Substitutions in a minibinder against 2-hydroxyhepta-2,4-diene-1,7-dioate isomerase

The starting design is a 72-residue minibinder that lays its first strand along an exposed strand of its target, 2-hydroxyhepta-2,4-diene-1,7-dioate isomerase. Its second and third helices rest on target helices to either side. The structures and the gains or losses in binding described here all come from computation, and none has been checked by experiment.

Target sequence: MAISNGLRPGLAMLIKQLGDELGPLGGRSFGLMPGQIDTDRLQWLHSQSGDFEATRQASEATIPMRRVGSPDEFGSVATFLLSPAAAYISGCVIPVDGGATRAL

Starting binder sequence: GFDFPGAISFPKERLTEEDRAALEEVQQEAAERLKEGDELYRSIAERVERELPDEVVLVLTEEELLEYVRRR

Here is the predicted structure of the unmutated complex.
């Protein structure tokens, strides 16, 4: 598996292809690109330095919104996209990252 | 590693019982492969079950998406 850094041109193409195939059947597809989400894994990663607060602050300084996201708000976005309220959204990849991802 | 899943949503009313069962089986396999994303996946799964009872939702790893496309 080649990609872990948020650059996913292969994934975007796959999601588009799925959207094309599933649309006539009533299905929709999308990918989510999480930024730094405050999961147990992220908390563990930031604790590795011996100074959790300094590490967290340095990470948050790199994010345009200046904070990590929460699992709850990530789940809320995913649920909206999966719901009938987003019925005309399909075939795309959506960053959920406080503005951290540059469009490359 | 995988940093994020792909997702597919189907209205249940558009699926036969056979298709629903097949899609739910794939969902179970995908969940086992998303161990690193368990917290985010669980948040989505709990919300979907509570808020979207009329949808079948698949959360797929990149490998599963590639396999699906390759078989088509």
């Amino acid at each position: 598996m080649a990609i872990s850094n948020g650059l996913r041109p292969g994934l975007a193409m796959l999601i588009k292809q799925l959207g094309d195939e599933l649309g006539p059947l009533g299905g929709r597809s999308f990918g989510l690109m999480p930024g730094q989400i405050d999961t147990d894994r992220l908390q563990w990663l930031h604790s590795q330095s011996g100074d959790f607060e300094a590490t967290r602050q340095a990470s948050e300084a790199t994010i345009p919104m200046r904070r990590v996201g929460s699992p709850d708000e990530f789940g809320s976005v995913a649920t909206f996209l999966l719901s009938p309220a987003a019925a005309y959204i399909s075939g795309c990849v959506i960053p959920v990252d406080g503005g951290a991802t540059r469009a490359l | 590693g995988f940093d994020f899943p792909g997702a597919i949503s189907f209205p249940k009313e558009r699926l036969t019982e056979e298709d629903r069962a097949a899609l739910e089986e794939v969902q179970q396999e995908a969940a086992e492969r998303l161990k690193e994303g368990d917290e985010l996946y669980r948040s989505i799964a709990e919300r979907v079950e509570r808020e979207l009872p009329d949808e079948v939702v698949l959360v797929l790893t990149e490998e599963e998406l590639l396999e699906y496309v390759r078989r088509r």

Binder P5, A7 and S9 make backbone hydrogen bonds with target L32, F30 and R28, respectively. On one side, the binder's second helix covers target P71, F74 and A78. On the other, its third helix meets target L14, I15 and L18. Each step is built on the running best, initially this design, and compared with it.

Step 1 combines R47T and L66I, and predicted binding is weaker. Binder R47, in the second helix, had formed a salt bridge with target D72 and lain against G75, while binder L66, in the third, had touched target L14. Threonine cannot supply that salt bridge, but the variant has no reliable modelled pose, and neither substitution can be singled out. Both are dropped.

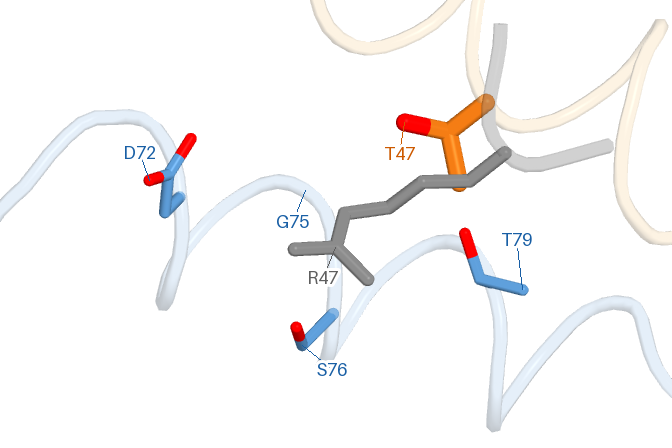
R47T near target D72, G75, S76 and T79, with the old side chain gray, the new one orange and target residues blue. The close-ups each come from a single predicted structure, whose polar contacts are dashed; the text counts only contacts that most of the models share.

Step 2, A7D, is predicted to weaken binding. Binder A7 sits in the paired strand, against target F30. The variant cannot be placed with confidence, but a charged carboxylate is plausibly costly in this nonpolar setting. Alanine stays.

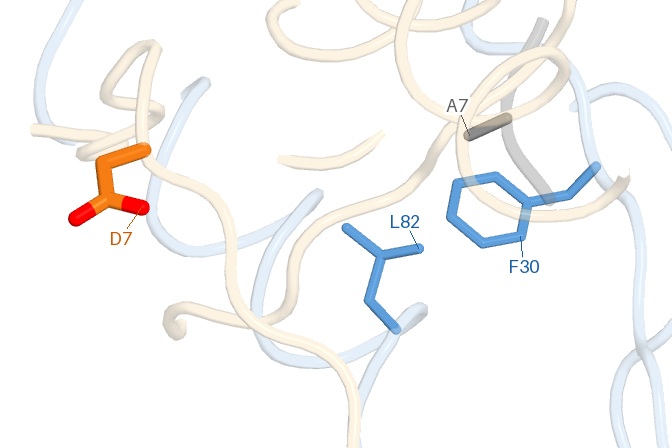
A7D near target F30 and L82, with the variant laid onto the earlier pose.

Step 3 makes G6F, and predicted affinity rises sharply. The binder's glycine only grazed target I15, F30 and G31, whereas phenylalanine packs against I15 and G31. The ring probably fills hydrophobic space that glycine left empty, and it may also steady the strand. Binder P5, A7 and P11 gain contacts with target F74, L82 and G26, although binder D3 loses its salt bridge to target R8 and binder F4 leaves target R8 and L11. This becomes the running best.

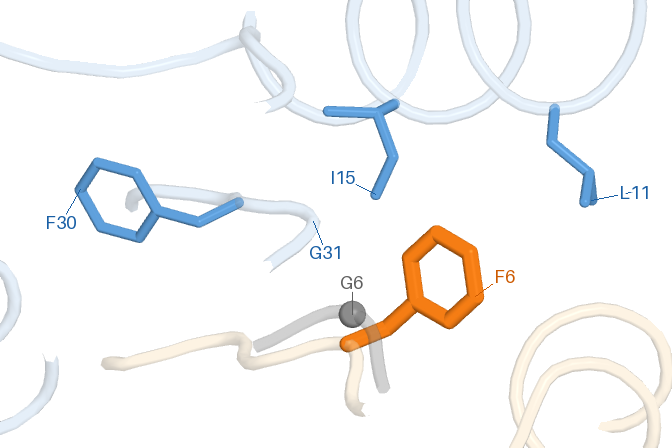
G6F beside target L11, I15, F30 and G31.

With E39Q in step 4, predicted binding is about the same. Binder E39, in the second helix, hydrogen bonds to the backbone of target D40 despite their like charges. Glutamine removes that repulsion, keeps the bond and the contact with target T39, and adds target P71, while binder R47 loses a hydrogen bond to target S76. The repulsion may cost little, or the changes may cancel. E39 is retained.

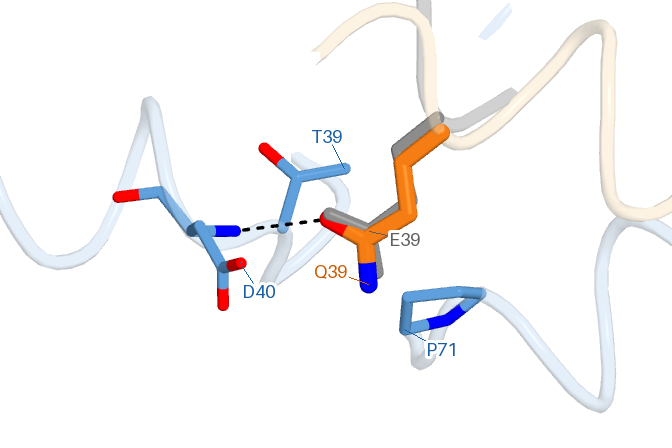
E39Q beside target T39, D40 and P71.

In step 5, F10L lowers predicted affinity. The binder's phenylalanine, late in the first strand, spans target L22 and G27, but leucine reaches only G27. Binder I8 picks up target L22 and binder S9 engages target L82, apparently without making up for the lost ring. The running best keeps F10.

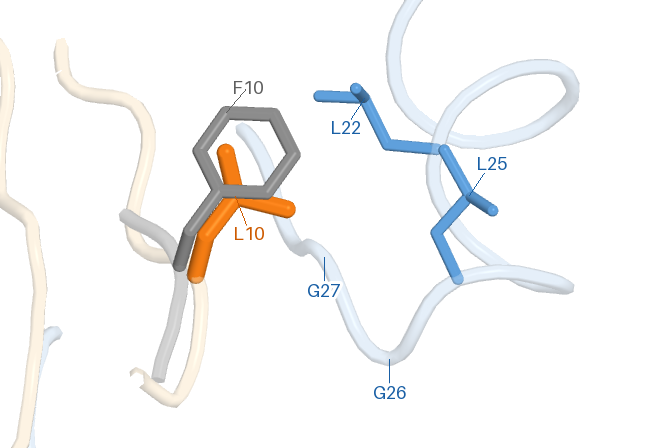
F10L near target L22, L25, G26 and G27.

Step 6 pairs E25A with S43L, and the pair is expected to help. Position 25, in the binder's first helix, has no lasting target contact in either form. In the second helix, serine 43 only skimmed target P71, F74 and G75, while leucine settles against P71 and G75. Binder F2 and I8 also gain contacts with target G6 and L22. Added nonpolar packing at 43 is the likelier cause, though alanine could stabilize its helix and neither is tested alone. Both are carried forward.

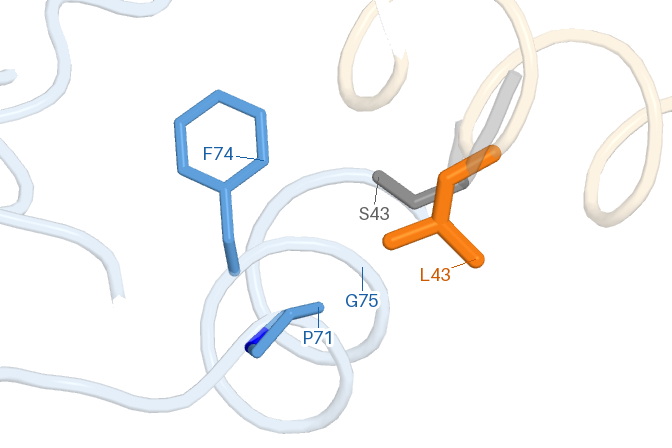
S43L beside target P71, F74 and G75.

Step 7, L66R, leaves predicted affinity essentially unchanged. Binder L66 now only brushes target L14, and arginine brushes L11 and L14. Tolerance of a charge suggests that this position lies at the rim of the interface. The substitution is not kept.

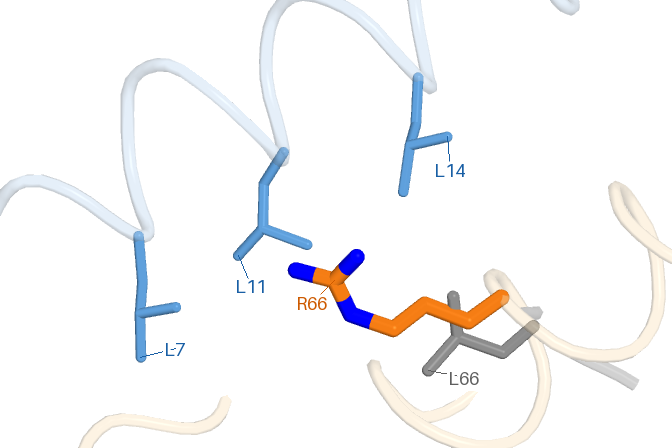
L66R near target L7, L11 and L14.

Step 8 introduces L40I and L65N, and predicted binding is much weaker. At binder position 40, isoleucine keeps leucine's contacts with target P34, I37, T39 and F74. At 65, asparagine gives up the packing against target L14, I15 and L18, and several contacts along the binder's first strand rearrange. The uncovered hydrophobic patch points to L65N, although this pair cannot separate the effects. Both are discarded.

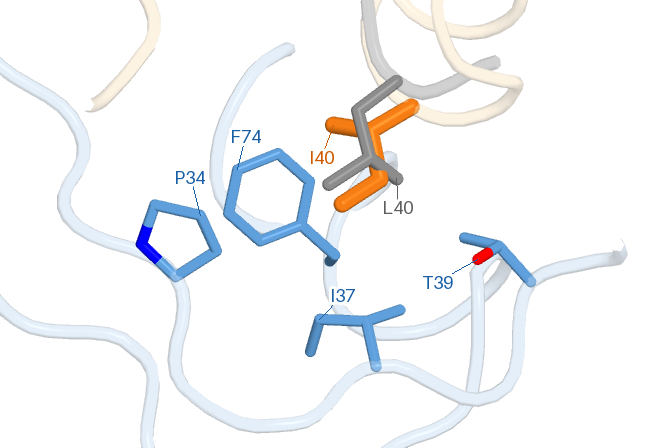
L40I among target P34, I37, T39 and F74.

Predicted binding hardly moves with F2L in step 9. Binder F2, in the N-terminal loop, rests on target G6, and leucine finds no steady partner. That peripheral contact seems to contribute little, and the running best is unchanged.

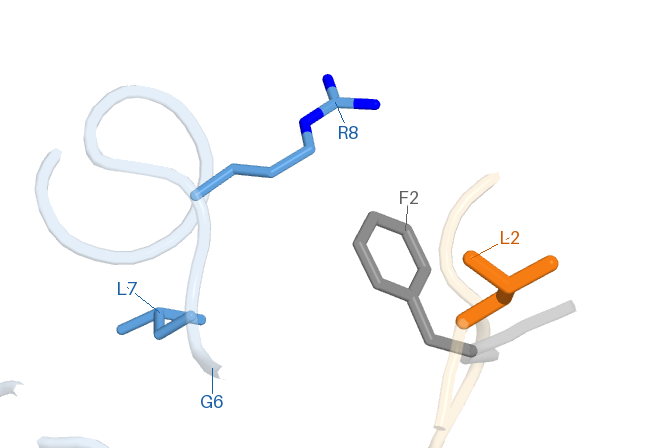
F2L near target G6, L7 and R8.

Step 10 tries V69I, with no clear change in predicted affinity. Both side chains pack from the binder's third helix onto target L14 and L18, and binder I8 gains a contact with L18. The site appears to accept the extra carbon without rewarding it, so valine remains.

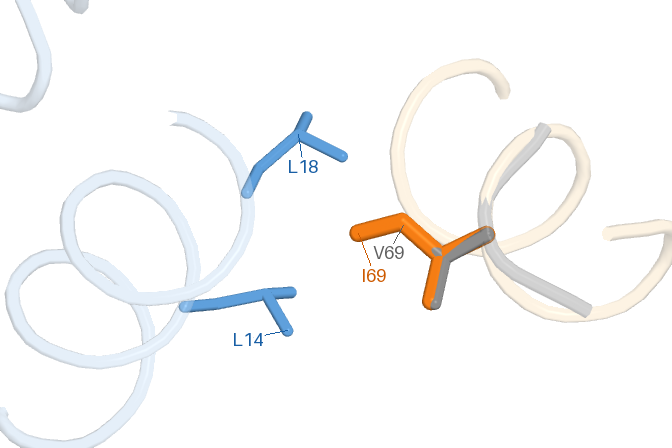
V69I against target L14 and L18.

In step 11, F2N and D3P together leave predicted binding much as it was. Binder position 2 trades target G6 for contact with P34 and a hydrogen bond to the backbone of G35. Binder D3 had no steady contact, and proline only grazes target P34, which binder F4 releases. The loop seems to have alternative placements of similar worth. Neither substitution is kept.

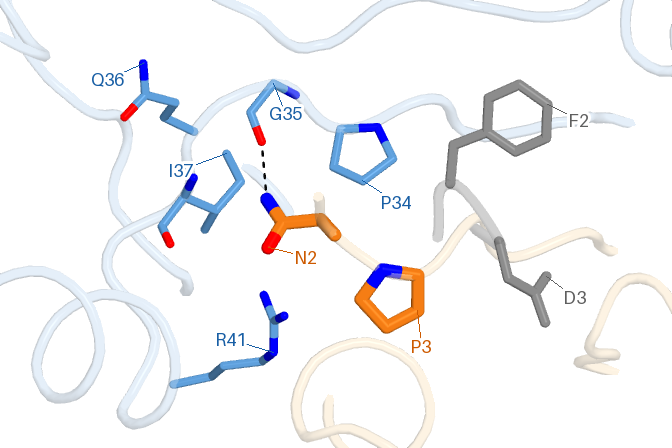
F2N and D3P near target P34, G35, Q36, I37 and R41, with the old binder laid onto the new pose.

Step 12, I8L, is predicted to strengthen binding. Isoleucine in the binder's first strand touches target L22, and leucine holds that contact while adding S29. The two are the same size, so shape is the probable explanation: leucine branches farther from the backbone and may fit better between the target's helix and strand. L8 joins the running best.

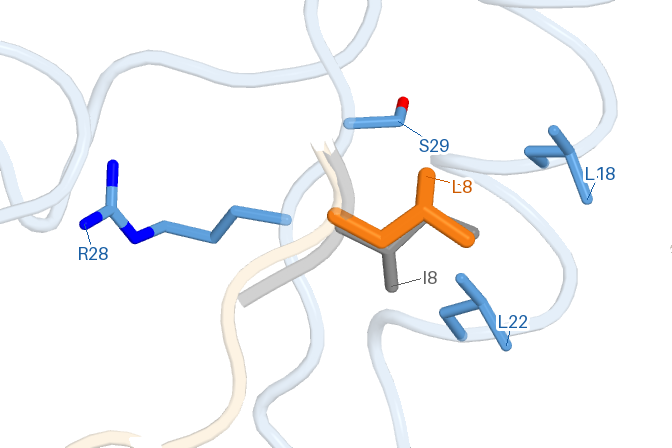
I8L among target L18, L22, R28 and S29.

Step 13 makes S9Q, and predicted affinity falls steeply. Binder S9 pairs with the backbone of target R28 and also hydrogen bonds to the backbone of target L82. Glutamine keeps the pairing and adds a bond to R28, but it replaces the L82 bond with simple packing, and binder A7 loses contact with L82. A short hydroxyl side chain probably fits where a longer amide crowds the site. Serine is kept.

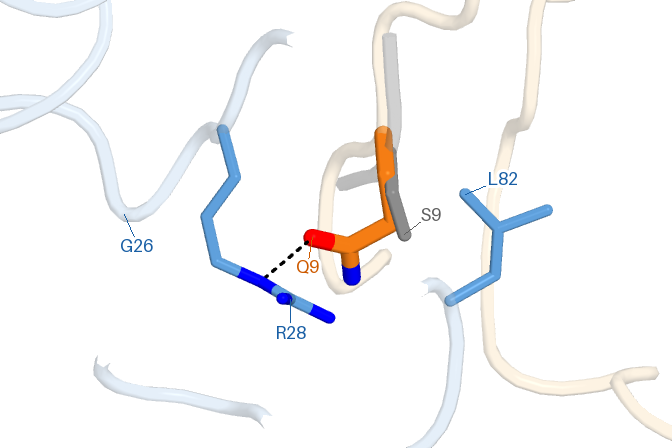
S9Q near target G26, R28 and L82.

In step 14, A7V is expected to hurt. Valine preserves the backbone bond to target F30 and the contact with L82, and adds packing on F30. However, binder S9 loses its bond to target L82, and binder L52 leaves target T79. Together with A7D, this suggests that position 7 has little room beyond a methyl group, which the running best retains.

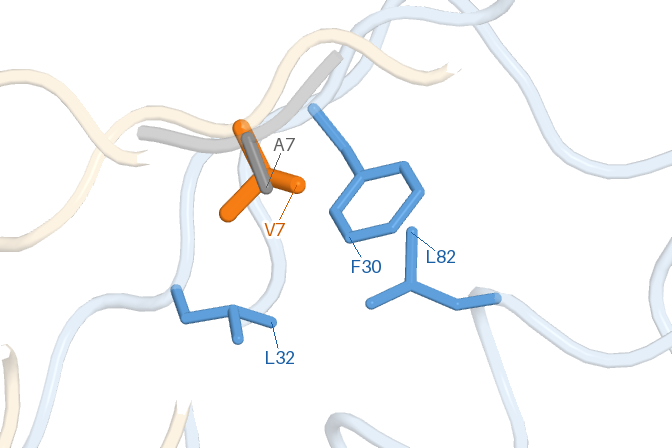
A7V beside target F30, L32 and L82.

Step 15 combines F4P and Q27R, and predicted affinity stays about level. Binder F4 touches target L7, G31, L32, M33, P34 and V93, while proline keeps only M33 and binder P5 picks up P34. Position 27, in the binder's first helix, has no steady target contact before or after. The contacts do not explain why so much packing can be lost so cheaply. The pair is set aside.

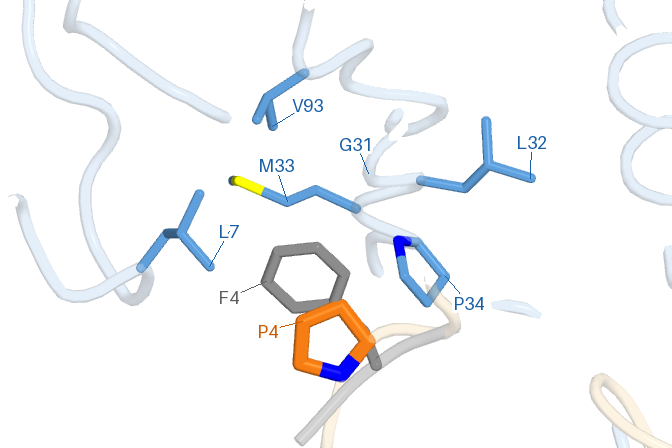
F4P near target L7, G31, L32, M33, P34 and V93.

Step 16 applies L66R to the running best that now carries L8, and predicted binding is similar. As before, slight contact with target L14 becomes slight contact with L11 and L14, consistent with a rim position. Leucine stays.

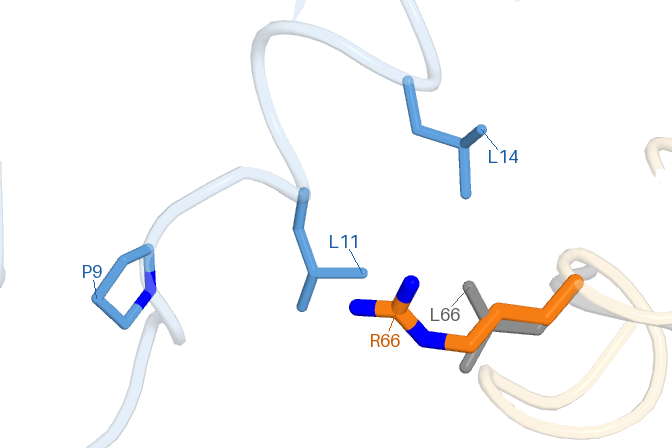
L66R near target P9, L11 and L14.

With L52F in step 17, predicted affinity is lower. From the loop after the binder's second helix, both residues pack on target T79, L82 and S83. With the ring present, binder A7 shifts from target L82 to F30, binder S9 loses its bond to L82, and binder R47 exchanges a hydrogen bond to target S76 for bonds to G75 and T79. The extra bulk probably displaces its neighbours, and the substitution is rejected.

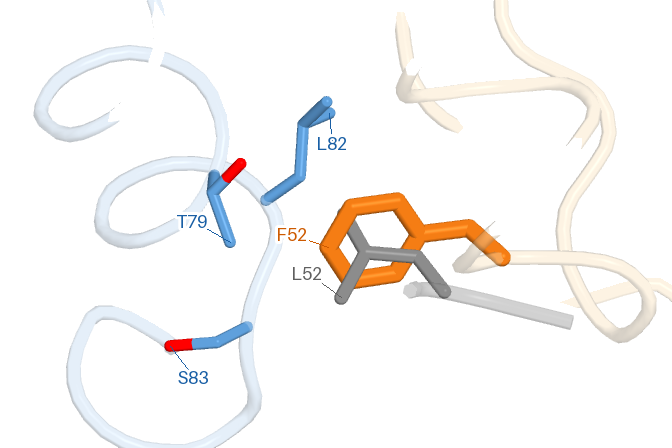
L52F against target T79, L82 and S83.

Step 18 tests L65N alone, and it is predicted to weaken binding greatly. Binder position 65 again loses target L14, I15 and L18. Binder F6 moves from target L11 and G31 to L18, and binder E62 loses its salt bridge to target R8, though binder R70 gains one with target E21. A small polar amide seems a poor cover for this hydrophobic patch. L65N could therefore account for the loss in step 8, leaving the effect of L40I unknown. Leucine is retained.

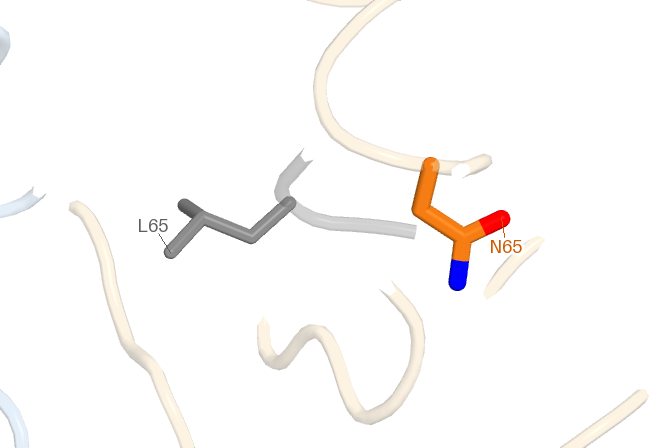
L65N, with the old binder laid onto the new pose and no target residue close enough to draw.

The best design overall comes from step 12 and carries G6F, I8L, E25A and S43L. Its modelled interface is confident, and its predicted binding is much stronger than that of the starting design.

Final binder sequence: GFDFPFALSFPKERLTEEDRAALEAVQQEAAERLKEGDELYRLIAERVERELPDEVVLVLTEEELLEYVRRR

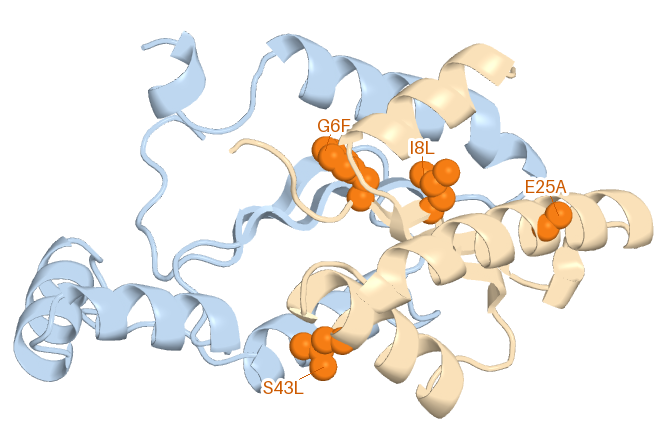
The final complex, with the target pale blue, the binder pale orange and side chains that differ from the start as orange spheres.

For this target, the predictions favor a paired strand flanked by well-fitted hydrophobic side chains. On the side formed by target L11 to L22, they favor binder F6, L8 and F10 in the strand and leucine at 65 in the third helix. Around target L82 they favor restraint, with alanine at binder position 7, serine at 9 and leucine at 52. Leucine at binder position 43, over target P71 and G75, and arginine at 47, beside target D72, also look useful, though each was changed only as part of a pair. Binder positions 2 to 4, 39, 66 and 69 tolerate the substitutions tried. The changes to avoid, as modelled, are a polar residue at 65, charge or bulk at 7, a longer side chain at 9, an aromatic ring at 52 and a smaller side chain at 10.